The target is a bacteriocin immunity protein from Streptococcus.

Target sequence: MEELLIESLYNLILEKDITDDERLILIRFKNLIKDDTNQGRIIIDLSENIRLLSVENISKGKTLSPKIAEFYKKISKYSEQKKNIARGIVSLGVIR

Starting nanobody, numbered sequentially along the chain: EVQLVESGGGLVQAGGSLRLSCVASGITLSSDVLAWYRQPPGNERDWVATILDDRTVYADSVKGRFTVSRDNAKNTLYLQMNSLEPEDTATYYCWDIENRIWGQGTLVTVSS

A model of the two together, with the target as the first chain:
């Protein structure tokens, strides 16, 4: 699971059709993953950073690039499962 | 203090080859995401190629003719340009995406 997500991250950094803001977030997390053995926590943080970018984009009348949105769906599912296990609580109780 | 310095540009006949170098000082390029851009006279900068570790991607206009490589021991990024065409005439820049640093550029002129 984590290995496939990390491979997707590296390929996505090179994707032509993503924004500079999206690319810089991915690059930052690429470097954190290389330096840290707790890849699960890093993926949770990445999911949150992409979510924050998505919120900021809405205020500017923009949306995430399609490939970033696909990637976000994958890592947010992983992130939700890890948050629930780590905290012993359900972190997202409402689906809109 | 932190610099990228391009070199290897010049005048070349159509069909010829050149190898550009981009040497970094004050930073280490090793695992950085690096790119080549070019600016044709009177135009905006166009993306040419990007490298991350052993992964490379190229603009369609240069695919098959240009090759990016990196020598980490020399802290240097390379662009091998083959089968040059007059449309390749531009100032070529290396770009370290992670540190947001441009080089000064090296001029390539391809004559017909």
């Amino acid at each position: 699971m984590e290995e496939l997500l990390i491979e997707s991250l590296y390929n996505l950094i090179l994707e032509k059709d993503i924004t500079d803001d999206e690319r810089l977030i991915l690059i930052r997390f690429k470097n954190l993953i290389k330096d840290d053995t707790n890849q699960g926590r890093i993926i949770i943080d990445l999911s949150e950073n992409i979510r924050l970018l998505s919120v900021e984009n809405i205020s500017k009348g923009k949306t995430l690039s399609p490939k970033i949105a696909e990637f976000y769906k994958k890592i947010s599912k992983y992130s939700e499962q890890k948050k629930n296990i780590a905290r012993g609580i359900v972190s997202l109780g409402v689906i809109r | 203090e932190v610099q990228l310095v391009e070199s290897g540009g010049g005048l070349v006949q159509a069909g010829g080859s050149l190898r550009l170098s981009c040497v970094a000082s004050g930073i280490t390029l090793s695992s950085d995401v690096l790119a080549w851009y070019r600016q044709p006279p009177g135009n905006e900068r166009d993306w040419v190629a990007t490298i991350l570790d052993d992964r490379t991607v190229y603009a369609d206009s240069v695919k098959g003719r240009f090759t990016v490589s990196r020598d980490n021991a020399k802290n240097t990024l390379y662009l091998q340009m083959n089968s040059l065409e007059p449309e390749d005439t531009a100032t070529y820049y290396c770009w370290d995406i992670e540190n947001r640093i441009w080089g000064q550029g090296t001029l390539v002129t391809v004559s017909s």

Nothing here is measured in a lab: a computer model predicts each structure and judges each effect from the interface.

What does N99K do in the binder's CDR3? It is predicted to be advantageous, and this design becomes the incumbent, the best so far, on which the next trial builds. Neither asparagine nor lysine keeps a steady contact with the target, and the binder's I97 loosens against target I27, so the contacts do not explain the gain.

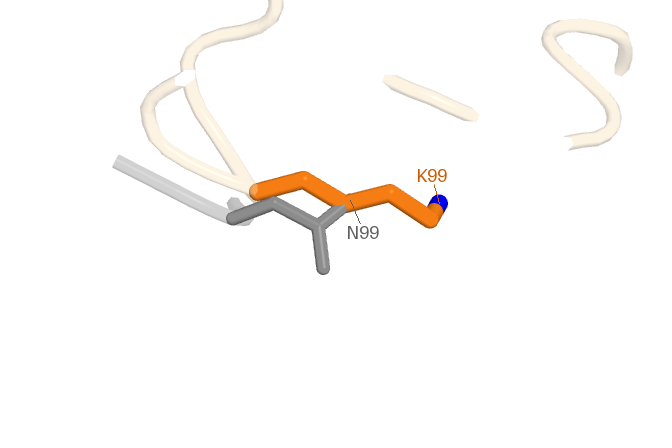
N99K, with the old side chain gray and the new one orange; target residues, blue in close-ups, are too distant to appear here. Here and below, any dashes link polar atoms that lie close in one sampled model; the text follows the consensus of the predictions, so the two can differ.

How does R55K fare in CDR2? The substitution is predicted to be damaging. Arginine forms a salt bridge with target E7, lies against Y10 and L14, and hydrogen-bonds to N11. Lysine keeps only the N11 and L14 contacts, which suggests that positive charge cannot stand in for arginine's reach and flat guanidinium group.

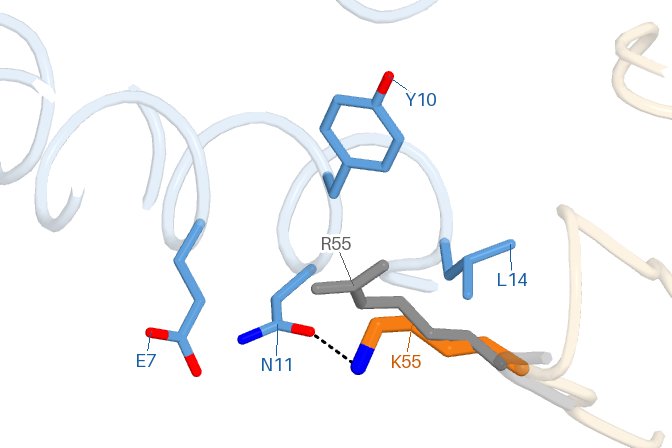
R55K beside target E7, Y10, N11 and L14.

What happens with L52Y+R100Y, in CDR2 and CDR3? The pair is predicted to be severely damaging. In the incumbent, L52 nestles among target Y10, I13, L14 and K30, while R100 only grazes target L24. The variant cannot be placed reliably on the target, and this trial cannot divide the blame between the two tyrosines.

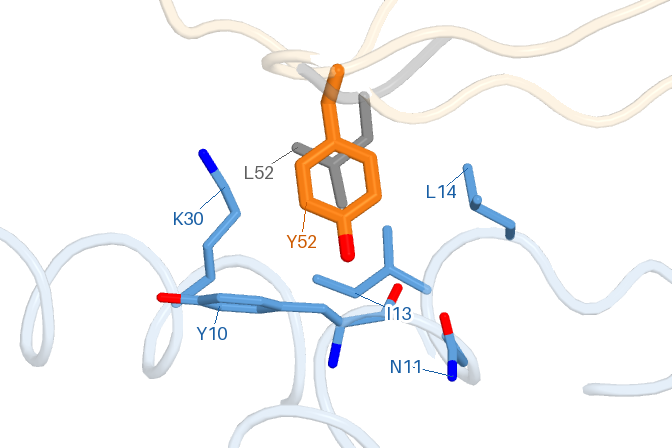
L52Y with target Y10, N11, I13, L14 and K30.

And S31W, in CDR1? It is predicted to be damaging. The backbone hydrogen bond to target K30 survives, but serine's hydrogen bond and packing with target K34 disappear. The bulky indole adds no contact in return and may fit poorly beside these lysines.

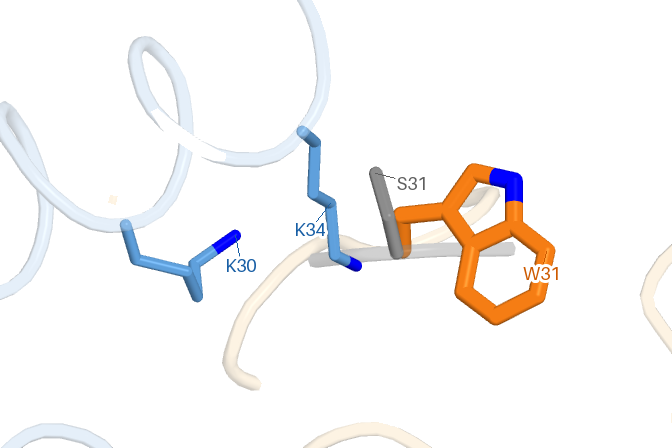
S31W near target K30 and K34.

What comes of D53Q in CDR2? A damaging effect is predicted. Aspartate just brushes target Y10, whereas glutamine rests against it, so these contacts do not account for the result. Losing the negative charge may matter, since D53 pairs with target K34 in the starting design, though that bridge is not seen in the incumbent.

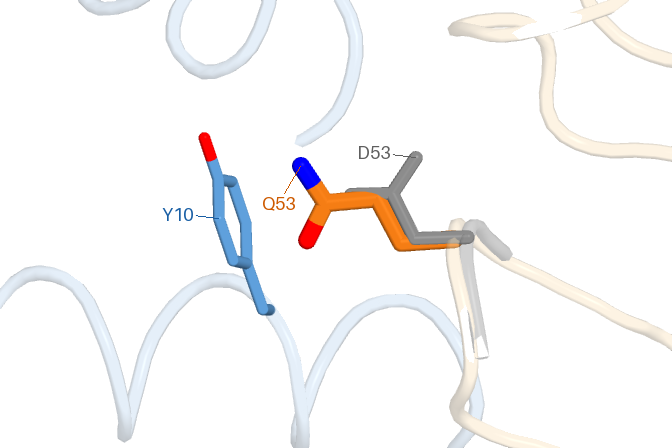
D53Q next to target Y10.

How does CDR2 take R55W+V57A? Together they are predicted to be highly damaging. The incumbent's R55 engages target E7, Y10, N11 and L14, and its V57 also leans on L14. No dependable bound arrangement emerges for the variant. Either the lost charge or the reduced hydrophobic cover could contribute.

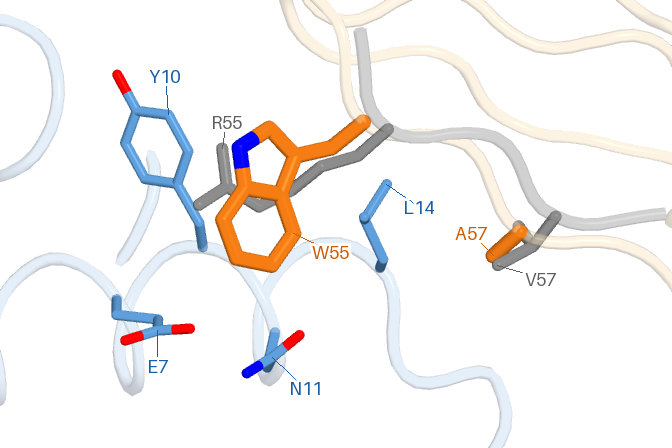
R55W+V57A with target E7, Y10, N11 and L14.

What if leucine gives way to its isomer, in L52I? This is predicted to be severely damaging. Leucine's fit among target Y10, I13, L14 and K30 is replaced by an uncertain placement of the whole binder. Size and hydrophobicity hardly change, so shape is the likely cause: isoleucine branches closer to the backbone.

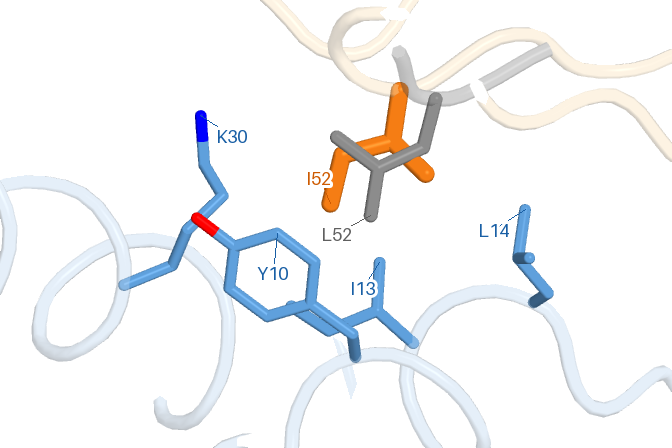
L52I among target Y10, I13, L14 and K30.

Where does L52V+R55Y lead? The prediction is again strongly damaging. Both original side chains cover target Y10 and L14; valine is shorter than leucine, and tyrosine lacks the charge to pair with target E7. The modelled complex is too uncertain to show new contacts, and neither substitution is isolated.

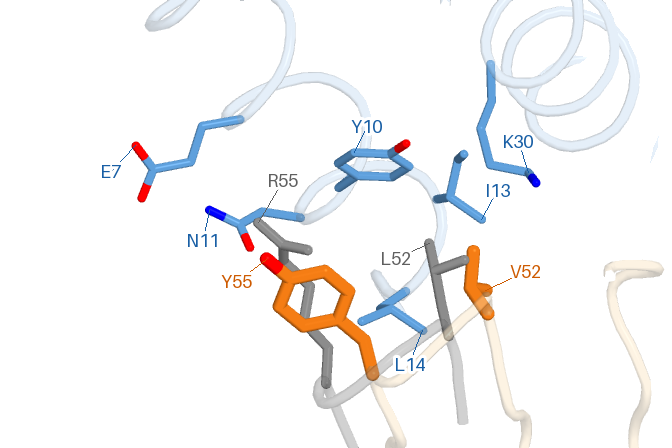
L52V+R55Y with target E7, Y10, N11, I13, L14 and K30.

What about a larger side chain, with L52W? It is predicted to be very damaging. The binder again finds no reliable position on the target. Tryptophan is plausibly too large for the space that leucine fills between target Y10, I13, L14 and K30.

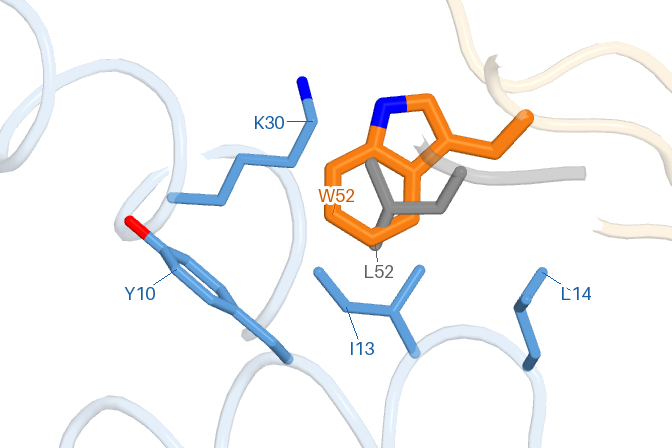
L52W amid target Y10, I13, L14 and K30.

What does tryptophan do in CDR3, as I97W? It is predicted to be advantageous and joins N99K in the incumbent. Isoleucine scarcely reaches target I27, but tryptophan spreads across D20, R23, L24 and I27, and the binder's R100 now settles against target L24. The broad ring probably suits this helical surface because it can cover both hydrophobic residues and the carbon portions of charged ones.

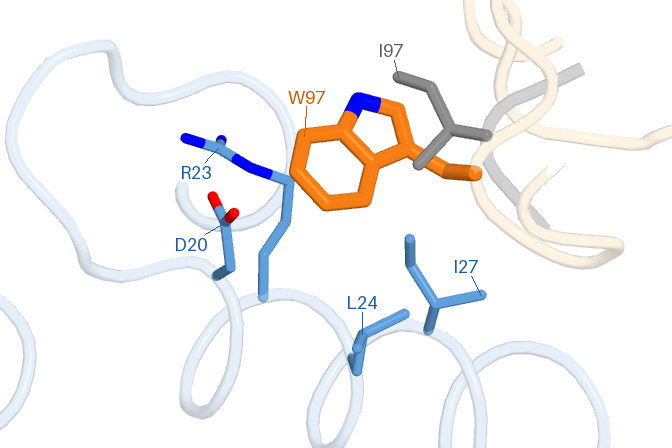
I97W with target D20, R23, L24 and I27.

What follows from reversing a charge with R55E? The reversal is predicted to be damaging. The salt bridge to target E7 and the packing against Y10 vanish, leaving a glancing touch on L14. Glutamate is shorter than arginine and may also be repelled by the target's E7.

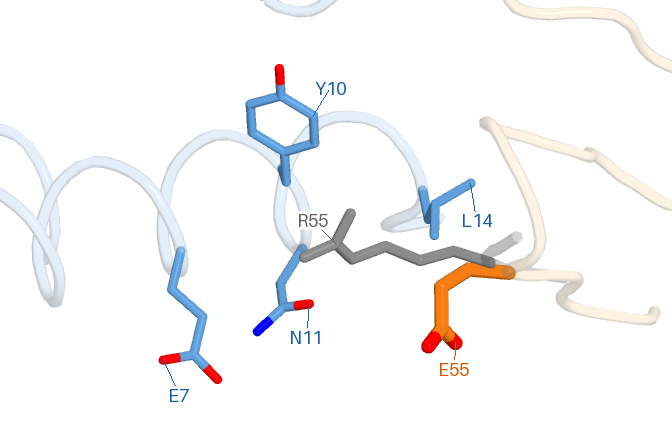
R55E beside target E7, Y10, N11 and L14.

How does the design respond to L52D? This substitution is predicted to be heavily damaging. Aspartate gains a salt bridge to target K30, and the binder's R55 adds a hydrogen bond to the backbone of target Y10. However, all of leucine's packing goes, and the binder's S31 and E98 lose their bonds to K30. The new charge pair appears to displace existing partners while leaving a hydrophobic patch uncovered.

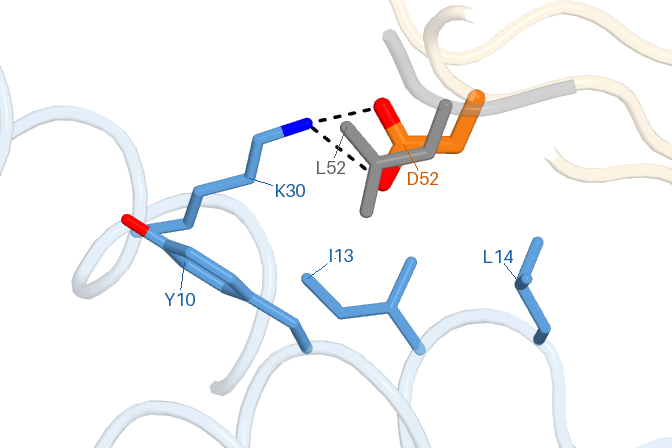
L52D among target Y10, I13, L14 and K30.

What does removing a side chain with S31G do? It is predicted to be tolerated, with about the same result as the incumbent, which stays in place. The hydrogen bond to target K34 is lost, while the backbone bond to K30 remains. Serine's hydroxyl thus seems dispensable, so the earlier cost of tryptophan here more likely reflects bulk.

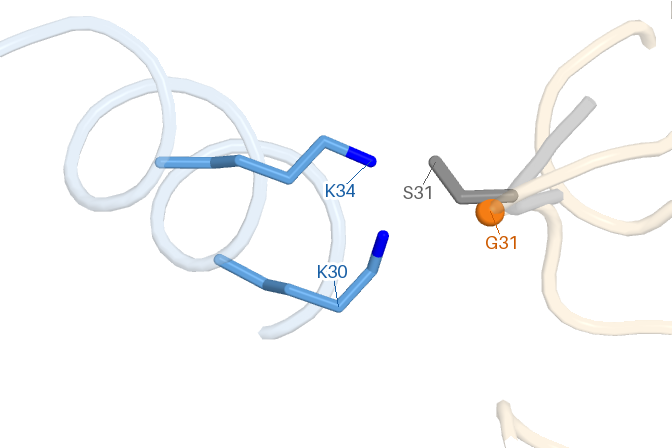
S31G near target K30 and K34.

And what of W97A in CDR3? It is predicted to be greatly damaging. Where tryptophan covers target D20, R23, L24 and I27, alanine only skims L24 and I27. The binder's framework residue D60 also loses its salt bridge to target K16, suggesting that the ring helps steady the wider interface.

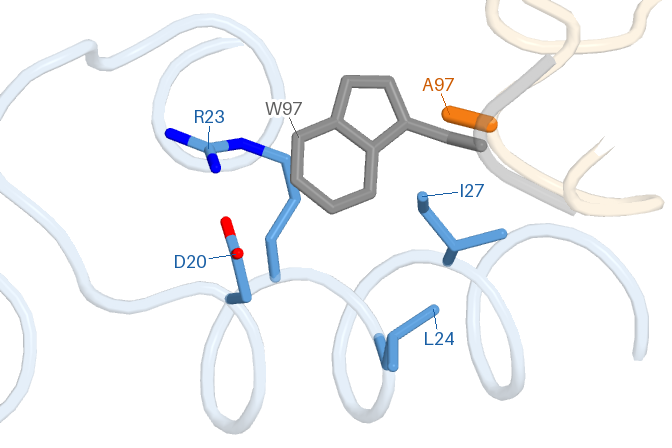
W97A with target D20, R23, L24 and I27.

How does S31G+E98D turn out, spanning CDR1 and CDR3? The combination is predicted to be advantageous, and both substitutions enter the incumbent. The backbone of G31 hydrogen-bonds to target K30 and K34. D98 keeps glutamate's packing against target I27 and its salt bridge to K30, and adds a hydrogen bond to target N31. The binder's V33 also gains contact with K30. Since S31G alone is neutral, the shorter acid probably drives the gain, though it may need the glycine alongside it.

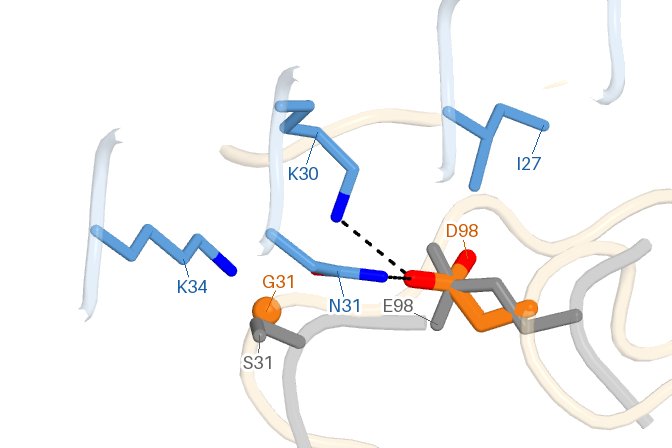
S31G+E98D with target I27, K30, N31 and K34.

What is the effect of R55T in CDR2? It is predicted to be damaging, so arginine stays. Threonine retains contact with target L14 but loses E7, Y10 and N11. It is presumably too short to span them, and it has no charge for a salt bridge.

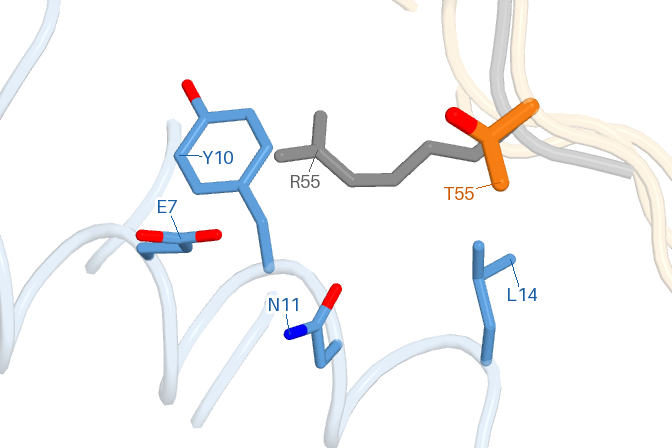
R55T beside target E7, Y10, N11 and L14.

The best design overall carries S31G+I97W+E98D+N99K. It is predicted to be far better than the starting nanobody, with a confidently modelled interface.

Final sequence: EVQLVESGGGLVQAGGSLRLSCVASGITLSGDVLAWYRQPPGNERDWVATILDDRTVYADSVKGRFTVSRDNAKNTLYLQMNSLEPEDTATYYCWDWDKRIWGQGTLVTVSS

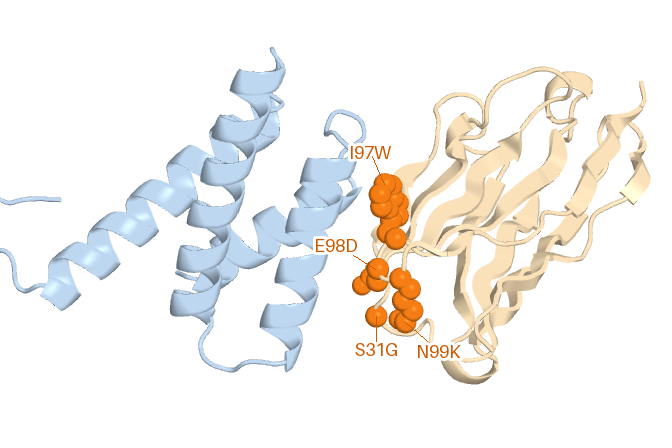
The final complex, with the target pale blue, the binder pale orange and the side chains that differ from the start as orange spheres.

The predictions favor a binder that covers two largely hydrophobic patches on the target's helices and pairs with the charges around them. At target Y10, I13 and L14, they favor leucine at binder position 52 and arginine at 55, which also reaches target E7. At target L24 and I27, they favor a broad aromatic side chain, tryptophan, at binder position 97. Around target K30, N31 and K34, the preferred combination is aspartate at binder position 98 with glycine at 31. Lysine at binder position 99 is favored for no evident contact reason. The binder's W47, Y58 and D60 engage target K16, although no trial varies them.

The predictions argue most strongly against replacing the binder's L52, even with isoleucine, and against shrinking W97 to alanine. They also disfavor giving up R55, even for lysine, placing a bulky ring at binder position 31, and exchanging D53 for glutamine.